Scientist: The target is tRNA-specific adenosine deaminase from Methanomicrobia.

Target sequence: MDRFMKSAIEEATKGLSEGGIPIGSVLVKESRIIGKGHNQRIQKSDPMAHAEIDCLRNAGRIGSYKDTVLYSTLMPCYLCAGAVVQFGIKKVVVGESRTFEGALQ

Starting minibinder: MSEEERREARRVLALALIRAFLRHPRKDVLAEVEAGRLTKKDVLKIMIEEYIREHNAAIEKYGVEGLDDDYHEIMQIIRMLKRVLEEEEAQ

This is the structural model for those sequences.
């Protein structure tokens, strides 16, 4: 299994140990993890704190996201898909489902 | 990812979640597993039941139409765990 997906799974387990929904994500650029996150909607009482959103926030201001790959343990929702489209993220790899090319998958 | 790669990813995710679940909050279940009275398949069933209870409690409180991403995310976890359980039972 891809080492980046393994890292996303580790984030999911962190979320579980915190009492949250066990979903994790990592953002990869040039074969490096530049952001990690997990669902914190329960922990922070924040409806926006999806794994993917937490991951992108932790990556921060990196310039362009266009040459990055987002790994997520489960399928992104509409909110997270919107972020992928808006930022032009190149590819989304989903652990329990198909890898998607392009912004709308 | 091929179908086989996705199946392996589901299995690895489920196993990682089982280990985390047994460390906290369900150390009582861990004791039963260590004693040989429960299997990993039994732990999956317990986790599924707990997520279903959480999901049903949210429906009771907010109604199906009042739920948003919590409903979808919890349902994704339930579906993934059930799929792993089915794949393990087919072997």
């Amino acid at each position: 299994m891809d080492r980046f997906m393994k890292s996303a799974i580790e984030e999911a387990t962190k979320g579980l140990s915190e009492g949250g929904i066990p979903i994790g994500s990592v953002l990869v650029k040039e074969s490096r993890i530049i952001g990690k996150g997990h669902n914190q909607r329960i922990q922070k009482s924040d409806p926006m704190a999806h794994a993917e959103i937490d991951c992108l926030r932790n990556a921060g201001r990196i310039g362009s996201y266009k040459d990055t790959v987002l790994y997520s343990t489960l399928m992104p929702c509409y909110l997270c898909a919107g972020a992928v489209v808006q930022f032009g993220i190149k590819k989304v790899v989903v652990g329990e489902s198909r890898t998607f090319e392009g912004a709308l998958q | 990812m091929s179908e086989e790669e996705r199946r392996e990813a589901r299995r690895v995710l489920a196993l990682a979640l089982i280990r985390a679940f047994l460390r906290h909050p369900r150390k009582d279940v861990l004791a039963e597993v260590e004693a040989g009275r429960l299997t990993k398949k039994d732990v999956l069933k317990i986790m599924i039941e707990e997520y279903i209870r959480e999901h049903n409690a949210a429906i009771e409180k907010y109604g199906v139409e009042g739920l948003d991403d919590d409903y979808h995310e919890i349902m994704q976890i339930i579906r993934m765990l059930k799929r792993v359980l089915e794949e393990e039972e087919a072997q």

Colleague: All the structures and binding outcomes we discuss are computed predictions, not measurements.

Scientist: The first design carries V12E and D70L. Binder V12 rests against target M1, and D70 forms a salt bridge with target R41. Is it predicted to bind worse than the start?

Colleague: No, better, and it becomes the current lead. E12 still touches target M1, while L70 trades the salt bridge for contact with target I21. Covering that hydrophobic side chain may help, though either mutation could be responsible.

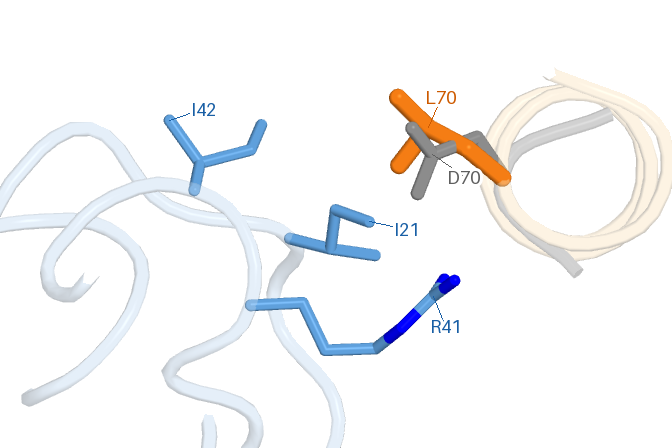
D70L near target I21, R41 and I42, with the old side chain gray, the new one orange and target residues blue. Throughout, dashed lines are the polar contacts of just the one model drawn; the description keeps to bonds found in a majority of the models.

Scientist: Next come A20K, L70D and I77V. In the lead, A20 touches target T13, L70 meets target I21, and I77 sits against target P22 and L74. What happens to binding?

Colleague: It probably deteriorates sharply, and no reliable binding arrangement emerges. Returning a charge to position 70 while shortening residue 77 may weaken the hydrophobic contacts of the binder's fourth helix.

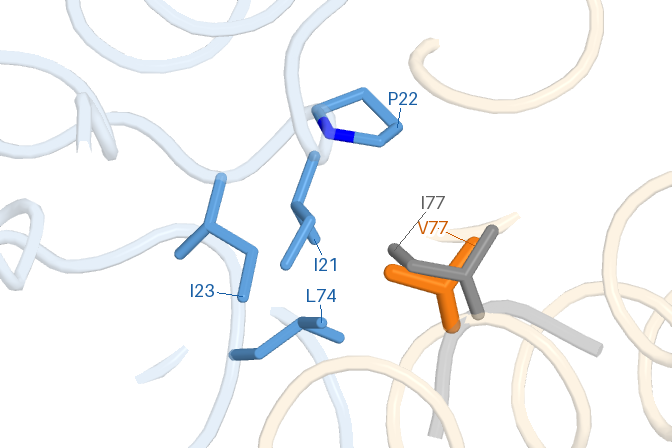
I77V beside target I21, P22, I23 and L74.

Scientist: Binder P25 has no consistent contact, D69 pairs with target R41, and Q76 lies against target L74. Do P25H, D69G and Q76A undermine the lead?

Colleague: No, predicted binding improves greatly, making this the current lead. H25 touches target L16 and hydrogen-bonds to its backbone. G69 and A76 only graze the target, but binder D68 gains a backbone hydrogen bond to target R41 and contact with P47. The histidine may add an anchor while glycine lets the loop settle.

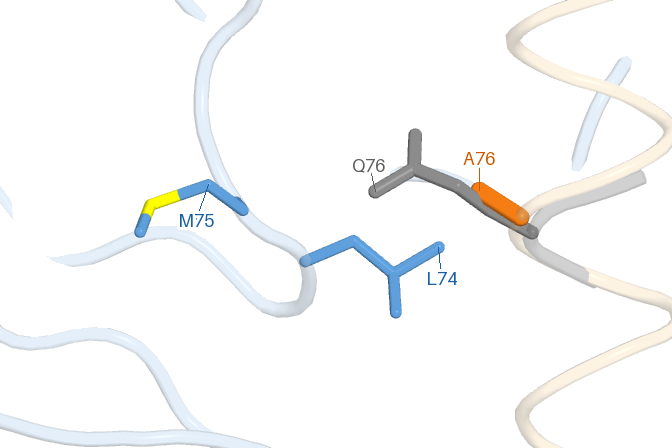
Q76A beside target L74 and M75.

Scientist: Do M1L, L17K and I77A affect binding at all? Binder M1 has no regular partner, L17 nestles among target A12, T13, L16 and P22, and I77 meets target P22 and L74.

Colleague: Yes, they are predicted to weaken it severely, and the binder cannot be placed with confidence. Lysine likely brings a charge into a largely nonpolar patch, while alanine removes packing nearby.

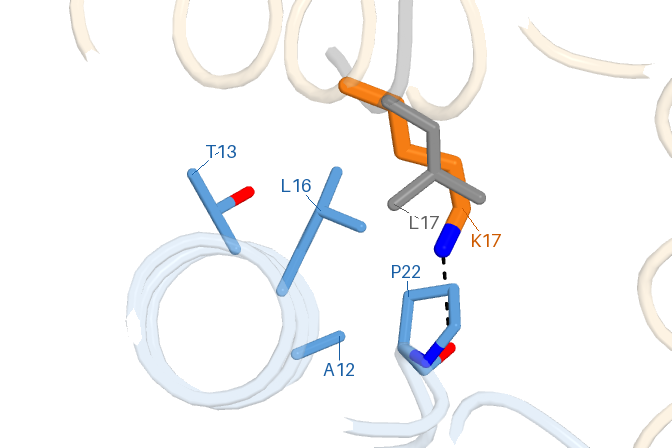
L17K among target A12, T13, L16 and P22.

Scientist: Binder E73 touches target I21 and I23, hydrogen-bonds to N39 and H50, and forms a salt bridge with R41. Binder I74 touches target I21. How do E73Q and I74V change affinity?

Colleague: They probably lower it. Q73 hydrogen-bonds to target N39, R41 and H50 but loses the salt bridge and the I21 contact. V74 still reaches target I21. The missing charge is a plausible cause, though the smaller valine may contribute.

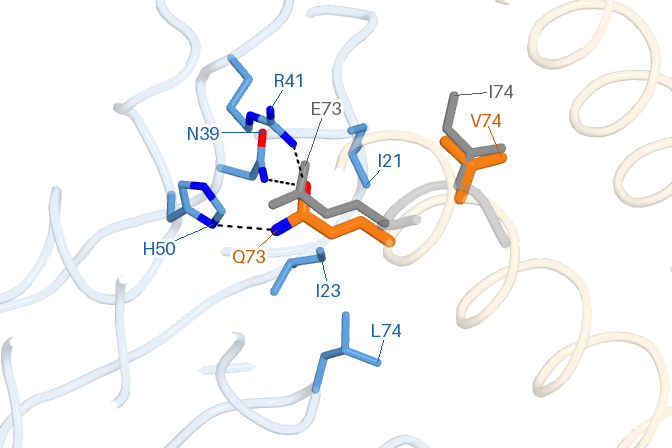
E73Q and I74V with target I21, I23, N39, R41 and H50.

Scientist: Frankly, are L13N, D68L and L70Q bad news? L13 contacts target I9 and T73, D68 holds target R41 and P47, and L70 leans on target I21.

Colleague: Yes, modelled binding suffers. L68 keeps the backbone hydrogen bond to target R41 but cannot form aspartate's salt bridge. N13 and Q70 still meet target I9 and I21, respectively, but polar amides presumably suit those isoleucines less well.

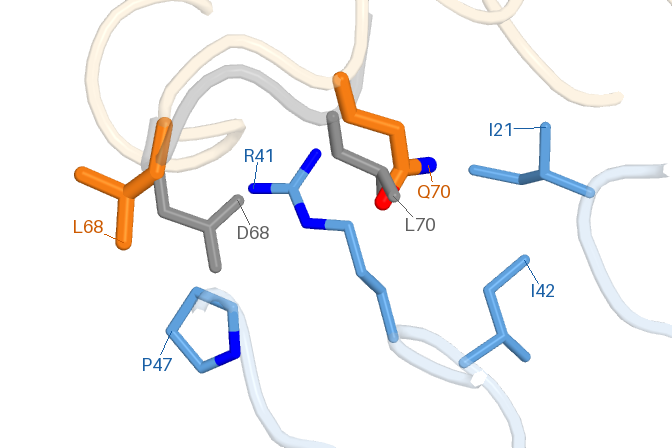
D68L and L70Q near target I21, R41, I42 and P47.

Scientist: Take L17R, A76L and M80Q. L17 fills the patch by target L16 and P22, A76 grazes target L74, and M80 touches target E96. Is this a worse binder than the lead?

Colleague: Yes, far worse in the prediction, with no dependable placement. As with lysine, burying a charge at position 17 may be costly, although the other mutations could share the blame.

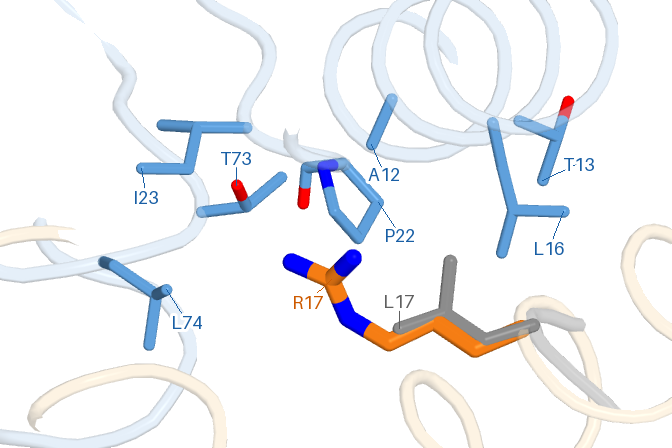
L17R, laid onto the earlier design's pose, near target A12, T13, L16 and P22.

Scientist: What happens with A9M and L70M? Binder A9 just brushes target M1 and G95, while L70 contacts target I21.

Colleague: Binding probably stays level, so the lead stands. M9 reaches target M1, M5, I9, T73 and G95, and M70 adds target R41 and I42, while binder L17 loses target A12. The contacts don't explain why the broader packing brings no gain.

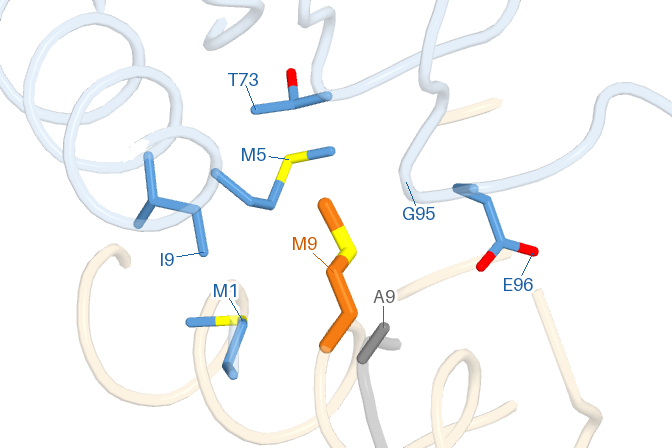
A9M among target M1, M5, I9, T73 and G95.

Scientist: Binder E54 skims target I42, G69 skims target R41, and I77 rests on target P22 and L74. Do E54D, G69P and I77P undercut the lead?

Colleague: Yes, predicted binding falls steeply, leaving no trustworthy complex. Proline lacks the backbone hydrogen a helix needs, so it may distort the fourth helix at 77, and it could also constrain the loop at 69.

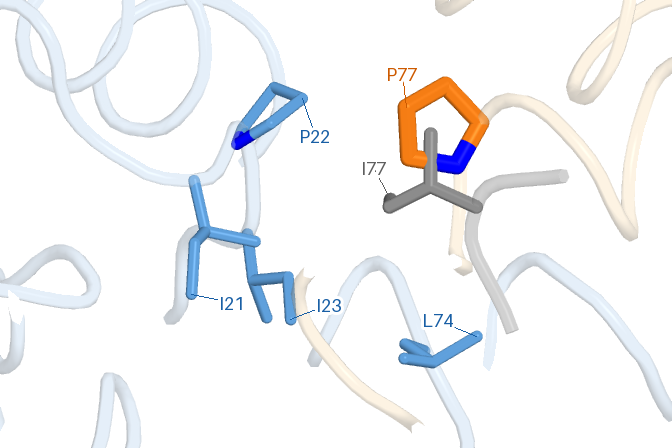
I77P beside target I21, P22, I23 and L74.

Scientist: Do E73I and I77K make any difference? E73 bonds with target N39, R41 and H50, and I77 covers target P22 and L74.

Colleague: Yes, binding is expected to be much weaker, and the binder finds no convincing position. The likely problem is mismatched chemistry: a hydrocarbon faces polar partners, and a charge faces nonpolar ones.

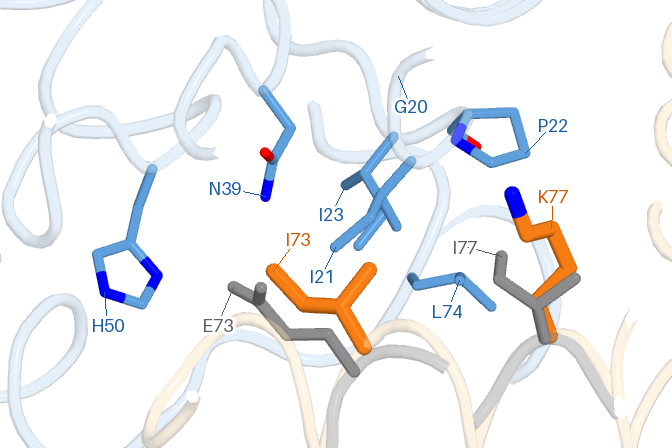
E73I and I77K, laid onto the earlier design's pose, near target P22, N39, H50 and L74.

Scientist: How do R23E, I74Y and M75A change affinity? Binder I74 touches target I21, while R23 and M75 have no lasting target contact.

Colleague: They probably raise it, and this becomes the current lead. Y74 spans target I21 and I42, while E23 and A75 still lack steady partners. Binder M1 gains target V93, and A76 takes over from I77 against target L74. The ring's wider reach plausibly helps, but its effect isn't isolated.

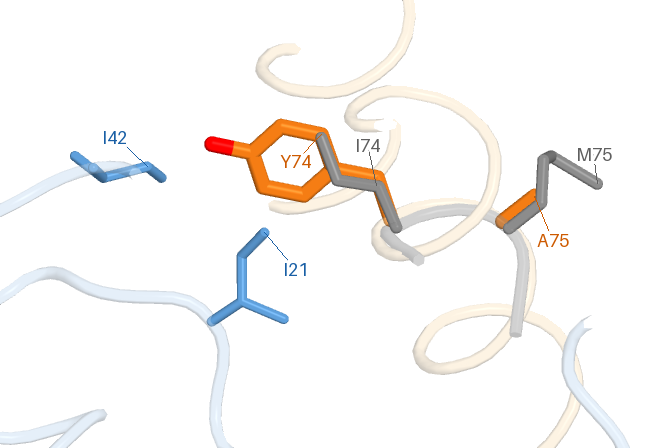
I74Y and M75A with target I21 and I42.

Scientist: Are L17I and I77V bad news for binding? L17 contacts target A12, T13, L16 and P22, and I77 also meets that proline.

Colleague: Yes, predicted binding suffers badly. Both new residues touch only target P22, and binder Y74 loses target I42. Isoleucine branches closer to the backbone than leucine and apparently cannot reach the target helix, suggesting that shape matters alongside hydrophobicity. The shorter V77 may hurt too.

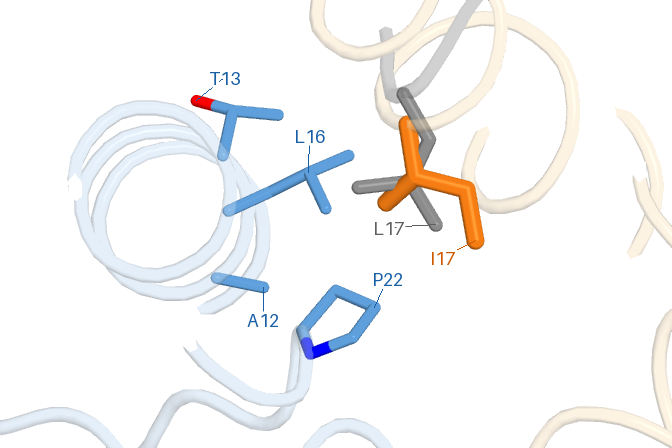
L17I near target A12, T13, L16 and P22.

Scientist: Binder A20 touches target T13, and Y74 lies across target I21 and I42. Is the binder worse after A20K and Y74F?

Colleague: Yes, it is predicted to bind worse. Both residues keep their partners, so the contacts don't explain it. Either the added charge or the lost hydroxyl could matter.

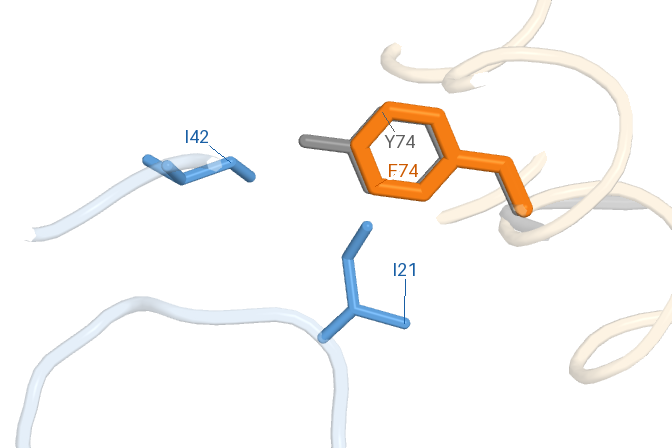
Y74F beside target I21 and I42.

Scientist: What happens with R6E, E12D and L17T, all on the first helix? R6 brushes target V94, G95 and S97, E12 touches target M1, and L17 bridges target A12, T13, L16 and P22.

Colleague: Binding probably deteriorates greatly. E6 remains peripheral and D12 keeps target M1, but T17 loses target A12 and T13. Binder D68 also loses its salt bridge, and Y74 and A76 lose packing. Small, polar threonine may underfill the patch and loosen the wider interface.

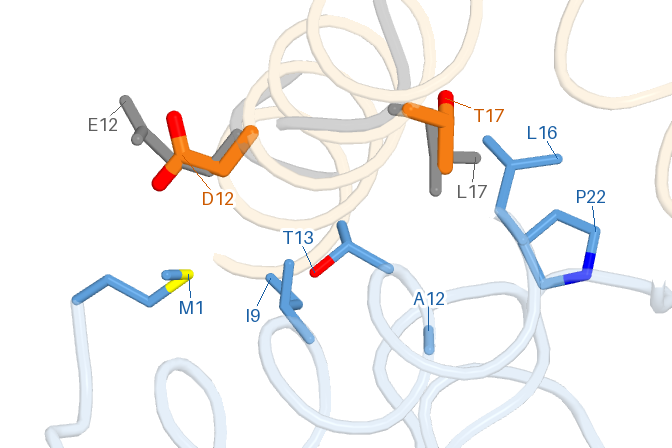
L17T and E12D with target M1, A12, T13, L16 and P22.

Scientist: Do D68S, G69Q and R79W undermine the lead? D68 engages target R41 and P47, G69 grazes that arginine, and R79 lightly touches target R98 and T99.

Colleague: Yes, computed binding weakens. W79 settles against target R98, but S68 holds no stable contact and binder H25 loses its packing against target L16. The tryptophan seemingly cannot make up for the released loop.

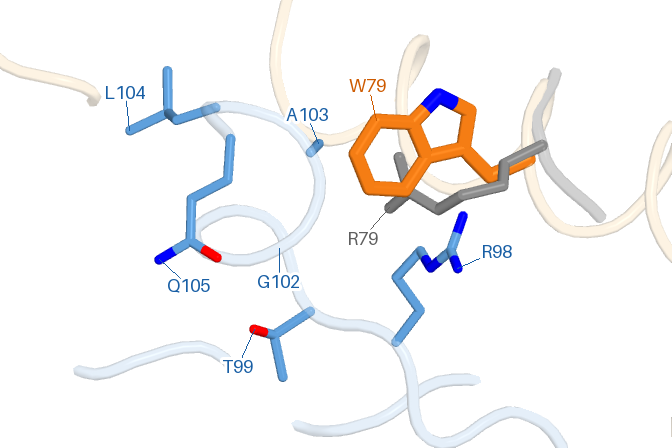
R79W near target R98, T99 and L104.

Scientist: Do L17Y and D68T do anything to binding? L17 occupies the patch by target L16 and P22, while D68 touches target P47 and holds R41 through both backbone and charge.

Colleague: Yes, they are expected to weaken it. Y17 keeps leucine's partners and adds a hydrogen bond to the backbone of target P22. However, T68 loses the salt bridge, and binder L70 leaves target I21 and I42. The missing charge, or a shift caused by the bulky ring, may outweigh the new bond.

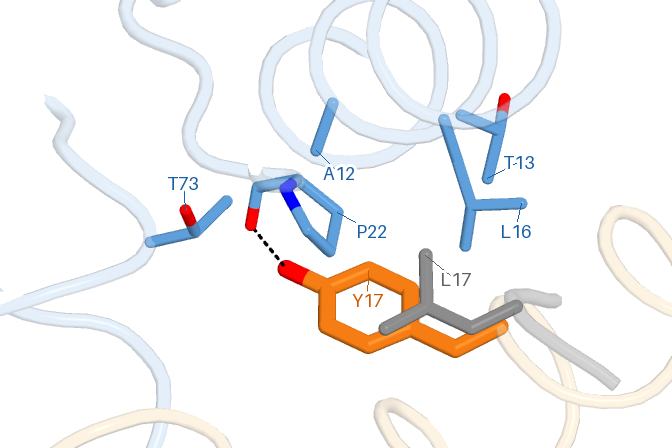
L17Y among target A12, T13, L16, P22 and T73.

Scientist: Do L13A, F21Q and L70P spell trouble? L13 meets target I9, F21 skims target L16, and L70 covers target I21 and I42.

Colleague: Yes, predicted binding drops heavily, with no credible docking. Alanine and glutamine likely strip hydrophobic bulk from the first helix, while proline may remove packing at the start of the fourth.

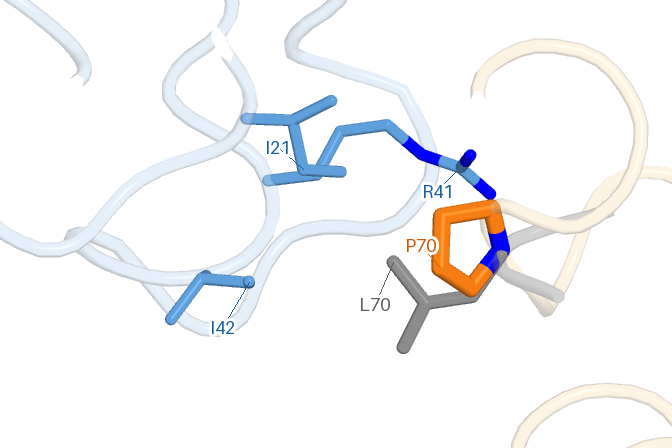
L70P near target I21, R41 and I42.

Scientist: Which design comes out best overall?

Colleague: The current lead, carrying V12E, R23E, P25H, D69G, D70L, I74Y, M75A and Q76A. It is predicted to bind far better than the start, with a confidently modelled interface.

Final sequence: MSEEERREARRELALALIRAFLEHHRKDVLAEVEAGRLTKKDVLKIMIEEYIREHNAAIEKYGVEGLDGLYHEYAAIIRMLKRVLEEEEAQ

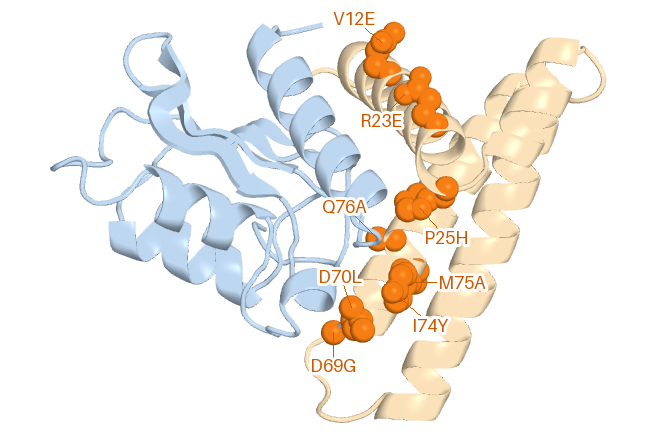
The final complex, with the target pale blue, the binder pale orange and side chains that differ from the start as orange spheres.

Scientist: So what does this target want from a binder?

Colleague: The mutations come in groups, so individual roles are inferred, but the predictions favor well-fitted hydrophobic side chains beside a polar anchor. That means leucine at binder 17 against target A12, T13, L16 and P22, with L13 on target I9 and I77 on target P22. Binder L70 and Y74 cover target I21 and I42.

For the anchor, they favor acidic D68 and E73 around target R41, with E73 also hydrogen-bonding to target N39 and H50. Binder H25, which reaches the backbone of target L16, and small residues at 69 and 76 accompany the largest gain.

The predictions argue against charges at binder 17 or 77, isoleucine or threonine at 17, proline in the fourth helix, and giving up either salt bridge to target R41.